# Shaping a nanobody against a bacterial DUF86 protein

The starting design is a nanobody that lies across several helices of its target, a bacterial DUF86 domain-containing protein, and over a loop between them. All three CDRs, the nanobody's variable loops, take part.

Target sequence: MNSKTLRVPDYLGHILQAIDRIQAYTDQASKQAFVDNAQLQDAVIRNLEIIGEASRNVQLHGPDLIAQHQDIPWSALYAMRNRISHGYWSVDLEIVWTVVQRDLPDLRVQLQSLVSQLKA

Starting nanobody: QVQLQESGGGLVQPGGSLRLSCAASGFTSSAGSMSWVRQAPGEGREWVSFIDTLTGIIYYADSVKGRFTIARDNVKNTLYLLMDSLKSDDTAVYYCAKTNSRLLEPPKIYWGQGTQVTVSS

Here is the predicted structure of the unmutated complex.
Amino acid sequence: MNSKTLRVPDYLGHILQAIDRIQAYTDQASKQAFVDNAQLQDAVIRNLEIIGEASRNVQLHGPDLIAQHQDIPWSALYAMRNRISHGYWSVDLEIVWTVVQRDLPDLRVQLQSLVSQLKA
Amino acid sequence: QVQLQESGGGLVQPGGSLRLSCAASGFTSSAGSMSWVRQAPGEGREWVSFIDTLTGIIYYADSVKGRFTIARDNVKNTLYLLMDSLKSDDTAVYYCAKTNSRLLEPPKIYWGQGTQVTVSS
């Protein structure tokens, strides 16, 4: 048992932090610069994996919250890793770039609102 | 097209049991949840139960824990709600719902037509 018990707000925080890191890493980057930079790709993909695992933990530890917020794509966030990769050597960079540019900003707004509702 | 068809509702005495079924067709994504949602007259919708289609994580509302059981038959693509120890407060229209979650799209919730459950002495 780890010495710190994580709660649903902690997992939501992990998702938000990972989104913020991805946005910082890709700030000022073009799509071509992203496609040509394996180090940047690895950093972004790692944080997408964090988002997916944290989303699963929100589902596992807070299913009543999931029931109240069916408009957030919890299941798809967890499944995202499988959609991006067909094994350790193959990554669909077009999907990754599109997720970063289109999906993550909307998700951030949704999750920030949710976290604000949960804080007393 | 996407279709959800509920069945199994009816009139039952307090303490009785019912099994609701929801046949699902036309879905192209495995991500999301399948749910039972109920609405009594003059009240809002209550998520009674759901099962996540990828992880199998299950939710029950406090009002039904220990009395209701959600189950999914992946071969028949059918969702069940086994309702035991029914009470008058369980009287409602029960809807099957499916969240069709896809990366790169907003989640969309598909609804069935509903089936009436009436618990009356």
């Amino acid at each position: 048992m780890n010495s710190k018990t994580l709660r649903v707000p902690d997992y939501l925080g992990h998702i938000l932090q990972a989104i913020d890191r991805i946005q910082a890493y890709t700030d000022q980057a073009s799509k071509q610069a992203f496609v040509d930079n394996a180090q940047l790709q690895d950093a972004v993909i790692r944080n997408l994996e964090i988002i997916g695992e944290a989303s699963r933990n929100v589902q596992l530890h807070g299913p009543d919250l999931i029931a109240q917020h069916q408009d957030i794509p919890w299941s798809a966030l967890y499944a995202m890793r499988n959609r991006i990769s067909h094994g350790y050597w193959s990554v669909d960079l077009e999907i990754v770039w599109t997720v970063v540019q289109r999906d993550l900003p909307d998700l951030r707004v949704q999750l920030q609102s949710l976290v604000s509702q949960l804080k007393a | 097209q996407v279709q959800l068809q509920e069945s199994g509702g009816g009139l039952v005495q307090p303490g009785g049991s019912l099994r609701l079924s929801c046949a699902a067709s036309g879905f192209t994504s495995s991500a999301g949840s399948m749910s039972w949602v109920r609405q009594a007259p003059g009240e809002g919708r209550e998520w009674v139960s759901f099962i996540d289609t990828l992880t199998g994580i299950i939710y029950y509302a406090d009002s039904v824990k220990g009395r209701f059981t959600i189950a999914r038959d992946n071969v028949k693509n059918t969702l069940y709600l086994l309702m035991d120890s029914l009470k008058s407060d369980d009287t409602a229209v029960y809807y099957c719902a499916k969240t069709n979650s896809r990366l790169l799209e907003p989640p969309k919730i598909y609804w069935g037509q509903g089936t009436q459950v009436t618990v009356s002495s």

Numbering runs sequentially along each chain, without an antibody scheme. CDR1 hydrogen-bonds to target Gln70 and Ser75. CDR2 covers the target's helical surface from Gln59 to Ala67 and reaches Tyr78 and Ala79, while CDR3 sets Leu103 and Leu104 against a largely nonpolar patch around target Val99.

Every structure here, like every gain, loss or tie, comes from computation rather than measurement. Each round mutates the incumbent, the best design so far.

## Round 1: Gly32 to Ser

Mutating Gly32 to Ser in CDR1 is predicted to be damaging. The glycine backbone hydrogen-bonds to target Ser75, whereas the variant has no reliable docked position. The site may lack room for a side chain, and glycine stays.

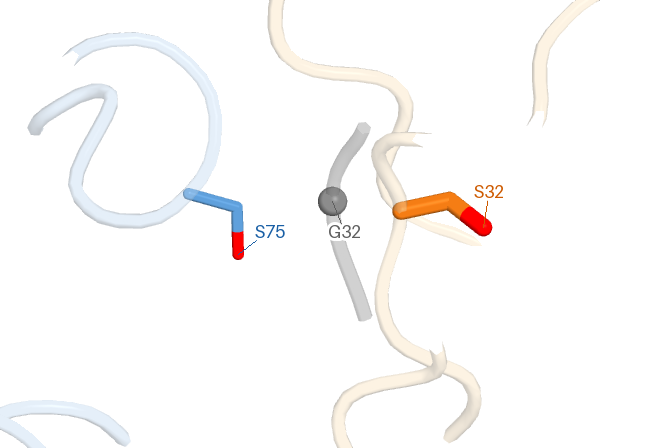
Gly32 to Ser beside target Ser75, with the old residue in gray, the new in orange and the target in blue. Throughout, dashed lines are the polar contacts of just the one model drawn; some don't hold up in repeat predictions, and the text doesn't count them.

## Round 2: Asp52 to Asn

Changing Asp52 to Asn in CDR2 ranks worse and is dropped. Aspartate hydrogen-bonds to target Ser75. Asparagine has a similar shape but no charge, so the carboxylate may matter, though the variant's placement is too uncertain to tell.

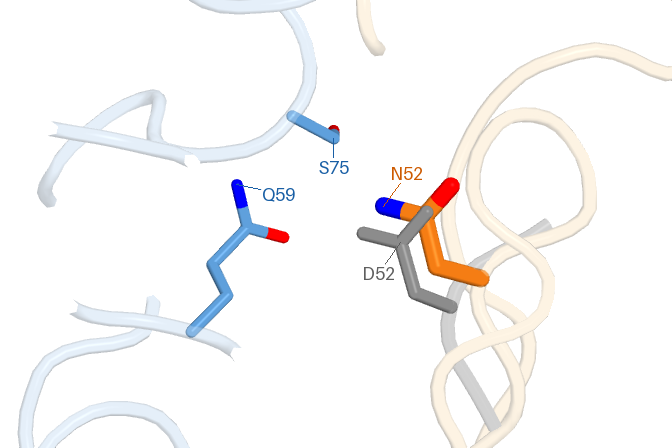
Asp52 to Asn, with target Gln59 and Ser75.

## Round 3: Thr99 to Asp

With Thr99 to Asp in CDR3, computed binding goes down. Threonine hydrogen-bonds to target Gln70, and no trustworthy complex emerges with aspartate. A charge may be hard to accommodate here, and the incumbent stands.

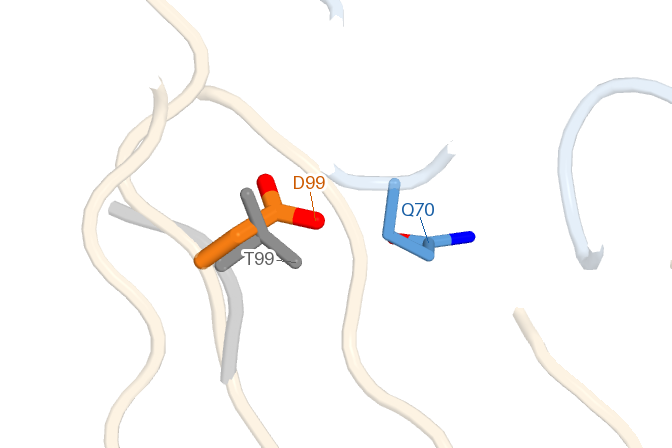
Thr99 to Asp near target Gln70, with the variant laid onto the earlier design's pose.

## Round 4: Ser101 to Leu

Predicted affinity is lower for Ser101 to Leu in CDR3. Serine only grazes target Pro73 and Ala76. Leucine might crowd the loop, but its contacts cannot be assigned with confidence. Serine remains.

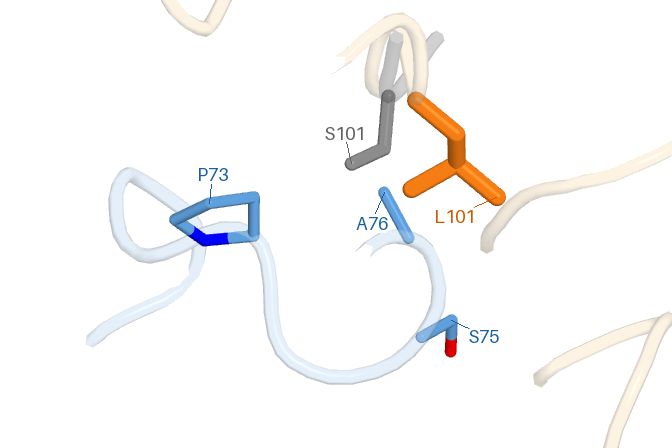
Ser101 to Leu, with target Pro73, Ser75 and Ala76.

## Round 5: Leu54 to Val and Tyr59 to Phe

Pairing Leu54 to Val with Tyr59 to Phe, both in CDR2, ranks far better and gives a new incumbent. The shorter valine keeps leucine's contact with target Ala79 and adds Tyr78. Phenylalanine rests on target Pro63, Asp64 and Ala67, just as tyrosine does.

Elsewhere, binder Thr55 gains a hydrogen bond to target Gln59, and binder Ala31 meets target Ala76. The loops seem to seat more closely, though neither mutation can take the credit alone.

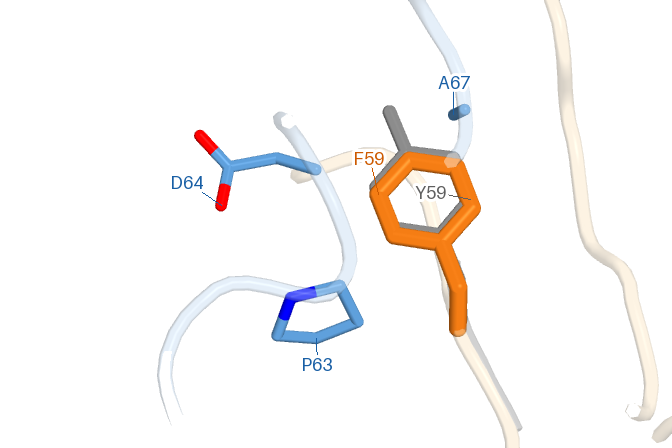
Tyr59 to Phe, with target Pro63, Asp64 and Ala67.

## Round 6: Pro106 to Arg

The CDR3 mutation Pro106 to Arg is predicted to be advantageous and is carried forward. Proline makes no lasting contact, while arginine forms salt bridges with target Asp71 and Asp106 and lies against Gln110. A long, positive side chain plausibly suits this acidic area.

Other contacts shift too. Binder Leu103 trades target Ala76 for Ile95, binder Leu104 picks up Ala76, and binder Thr99 and Ser101 lose hydrogen bonds to the target.

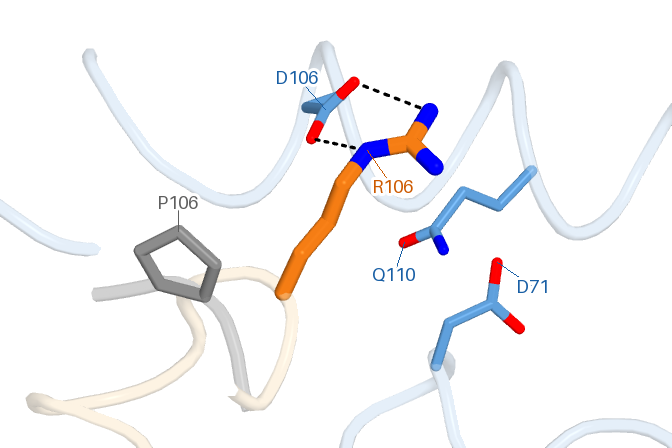
Pro106 to Arg, with target Asp71, Asp106 and Gln110.

## Round 7: Glu105 to Tyr

After Glu105 to Tyr in CDR3, the modelled interaction gets much weaker. Glutamate lies along target Arg102 and forms a salt bridge with it, despite the like charge of target Asp103 nearby. Tyrosine merely brushes Asp103, and binder Arg106 loses its bridge to target Asp71. The rigid ring may unsettle the loop, and it is not kept.

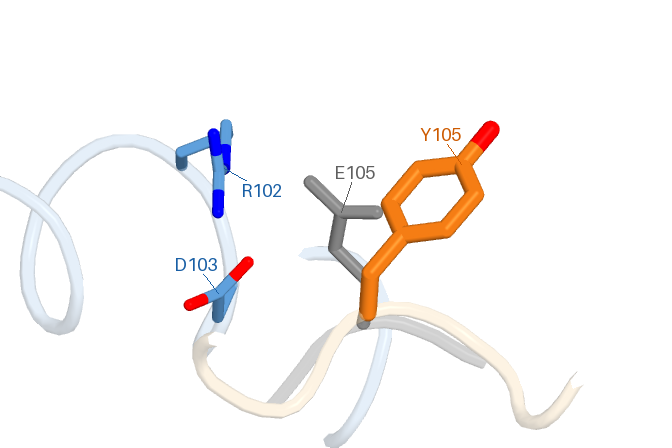
Glu105 to Tyr, with target Arg102 and Asp103.

## Round 8: Leu103 to Phe and Pro107 to Trp

Together, Leu103 to Phe and Pro107 to Trp in CDR3 rank far worse and are discarded. Phenylalanine keeps target Ile95 but exchanges Val99 for Met80 and Arg83. Tryptophan keeps target Pro73 but leaves Asp71 and Ile72 for Ala76 and Asp103. The added bulk may displace CDR3, although the blame cannot be divided between the two.

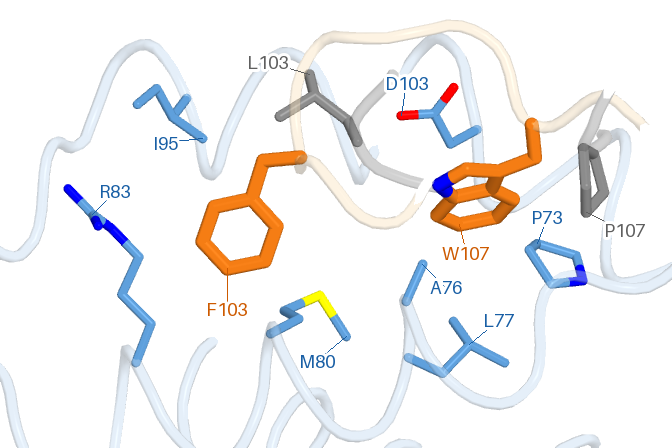
Leu103 to Phe and Pro107 to Trp, with target residues including Pro73, Ala76, Met80, Arg83, Ile95 and Asp103.

## Round 9: Ile57 to Leu

Swapping Ile57 to Leu in CDR2 sends computed binding sharply down, so isoleucine stays. Both isomers touch target Gln59 and Leu60, but with leucine, binder Asp52 and Thr55 lose their hydrogen bonds to Gln59. Moving the side chain's branch point apparently disturbs the polar network next door.

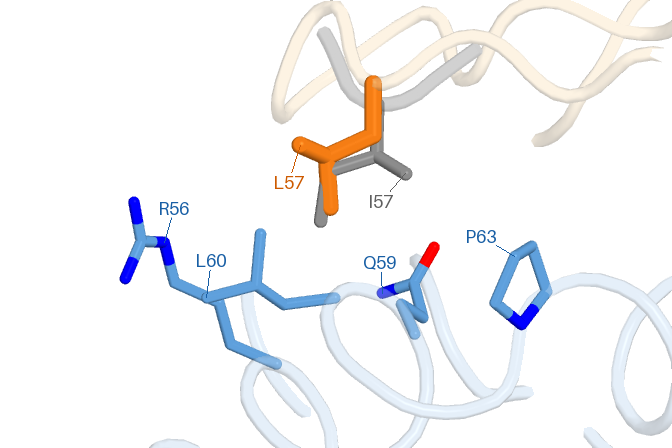
Ile57 to Leu, with target Arg56, Gln59, Leu60 and Pro63.

## Round 10: Pro107 to Glu

Pro107 to Glu in CDR3 is predicted to be highly damaging. Proline nestles against target Asp71, Ile72 and Pro73. Glutamate loses Ile72, and binder Leu103 comes away from target Ile95 and Val99. The proline, which is retained, may brace the loop through its constrained backbone.

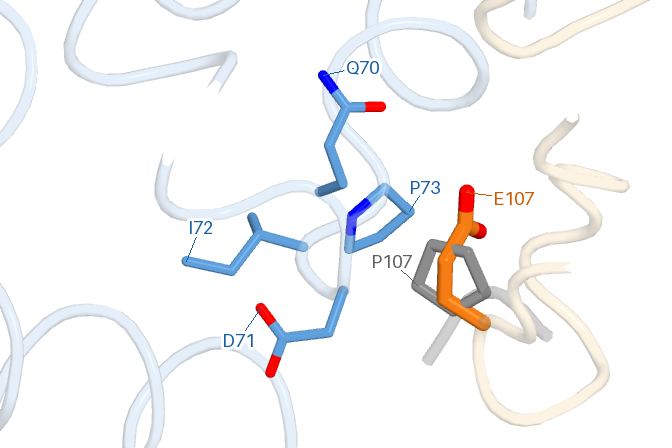
Pro107 to Glu, with target Gln70, Asp71, Ile72 and Pro73.

## Round 11: Pro107 to Asp

Pro107 to Asp ranks far worse and leaves the incumbent unchanged. Proline's fit against the target loop gives way to a complex too uncertain to interpret. With both acids faring badly, as does the variant carrying tryptophan, loss of the proline ring is a plausible common cause.

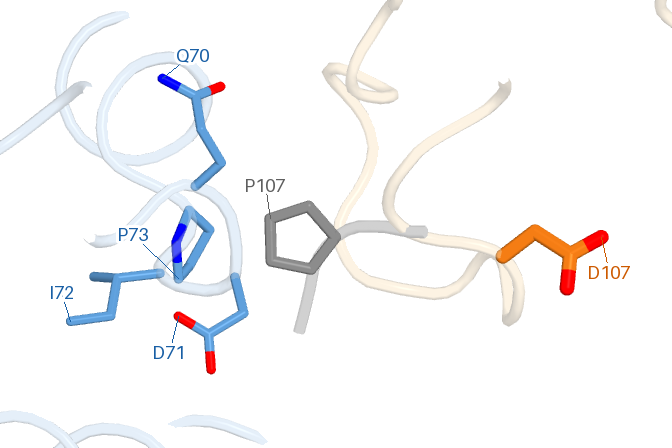
Pro107 to Asp near target Gln70 through Pro73, with the variant laid onto the earlier design's pose.

## Round 12: Glu105 to Arg

Predicted affinity is higher with Glu105 to Arg, and this CDR3 variant becomes the incumbent. Arginine still leans on target Arg102, but a salt bridge is replaced by neighbouring positive charges, and binder Ile109 loses touch with target Gln70. Relief of the repulsion from target Asp103 may help, yet the contacts do not clearly explain the gain.

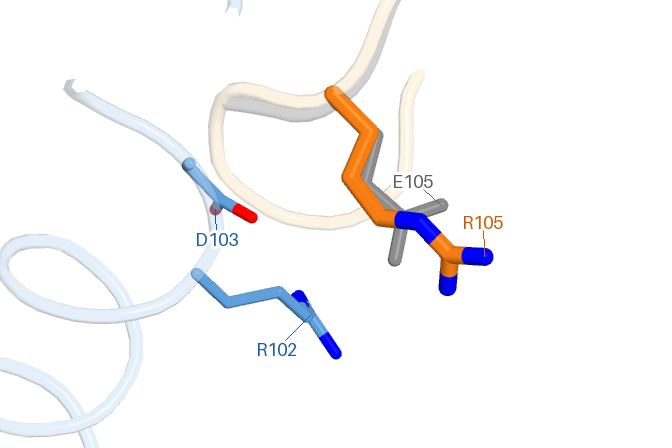
Glu105 to Arg, with target Arg102 and Asp103.

## Round 13: Thr55 to Ser and Phe59 to Tyr

The CDR2 pair Thr55 to Ser and Phe59 to Tyr is predicted to be tolerated, ranking about level with the incumbent, which stays. Serine gives up some packing against target Gln59 but preserves the hydrogen bond to it and the contact with Tyr78. Tyrosine covers the same residues as phenylalanine. Unless the effects cancel, neither threonine's methyl nor tyrosine's hydroxyl seems to matter much.

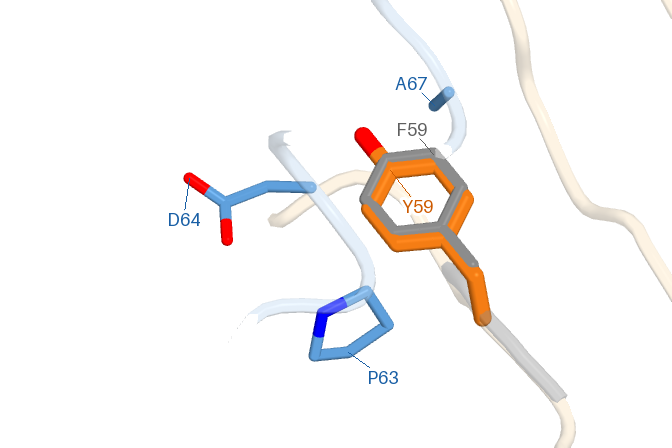
Phe59 to Tyr, with target Pro63, Asp64 and Ala67.

## Round 14: Ile57 to Ser

With Ile57 to Ser in CDR2, the modelled interaction gets far weaker. Isoleucine sits against target Gln59 and Leu60, which the small, polar serine hardly reaches. Taken with the leucine result, this suggests that both nonpolar bulk and shape count here. Isoleucine is kept.

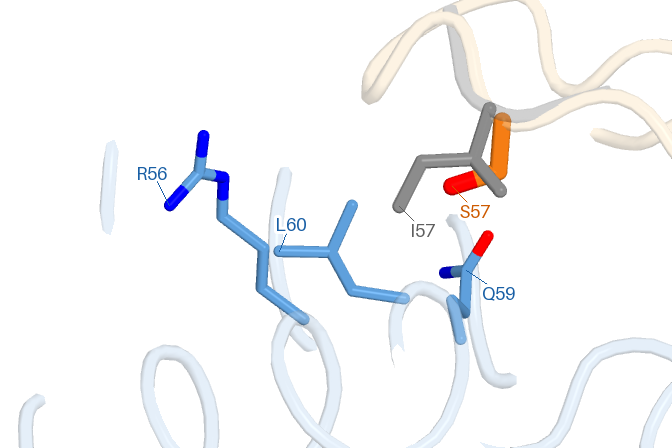
Ile57 to Ser, with target Arg56, Gln59 and Leu60.

## Round 15: Phe59 to Tyr and Arg105 to Asp

Combining Phe59 to Tyr in CDR2 with Arg105 to Asp in CDR3 ranks worse and is not adopted. The aromatic contacts are unchanged. Aspartate forms a salt bridge with target Arg102, but lacks arginine's packing there and brings a negative charge close to target Asp103. Since tyrosine appears in the previous tie, aspartate is the likelier cause, though it is not tested alone.

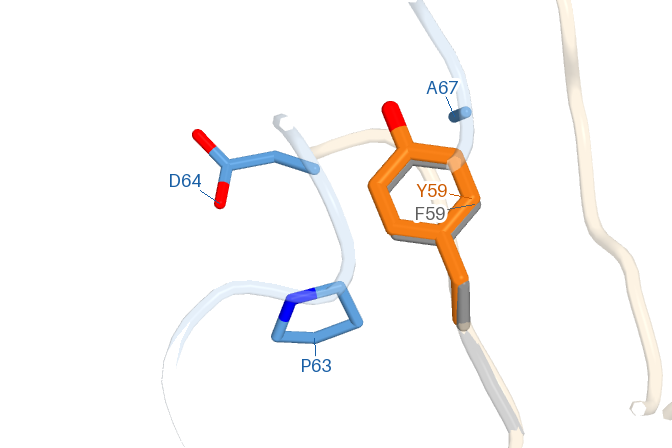
Phe59 to Tyr, shown against target Pro63, Asp64 and Ala67.

## The resulting design

The best design is the incumbent from round 12, which ranks far better than the start. It carries Leu54 to Val, Tyr59 to Phe, Glu105 to Arg and Pro106 to Arg, and its interface is predicted with confidence.

Final nanobody: QVQLQESGGGLVQPGGSLRLSCAASGFTSSAGSMSWVRQAPGEGREWVSFIDTVTGIIFYADSVKGRFTIARDNVKNTLYLLMDSLKSDDTAVYYCAKTNSRLLRRPKIYWGQGTQVTVSS

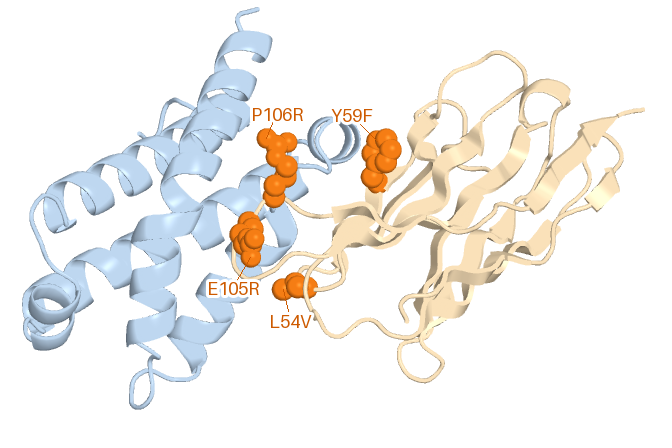
The final complex, with the target in pale blue, the binder in pale orange and side chains that differ from the start as orange spheres.

## What this target wants from a binder

In CDR2, the predictions favor a close fit to the target's helices: isoleucine at 57 against Gln59 and Leu60, either phenylalanine or tyrosine at 59 over Pro63 and Ala67, and probably valine at 54 beside Tyr78. Binder Asp52, a small hydroxyl-bearing residue at 55 and the backbone of Gly32 in CDR1 supply the hydrogen bonds around target Gln59 and Ser75.

In CDR3, the favored design keeps leucines at 103 and 104 on the patch around target Val99, and proline at 107 against the target loop. Arginine at 106 reaches target Asp71. Arginine is also the best residue tried at 105, where a long, flexible side chain seems to count for more than a salt bridge to target Arg102.

The predictions argue against tyrosine at 105, paired aromatics at 103 and 107, acids at 99 or 107, and leucine at 101. Even modest changes need care, as Gly32 to Ser, Asp52 to Asn and especially Ile57 to Leu all lower predicted affinity.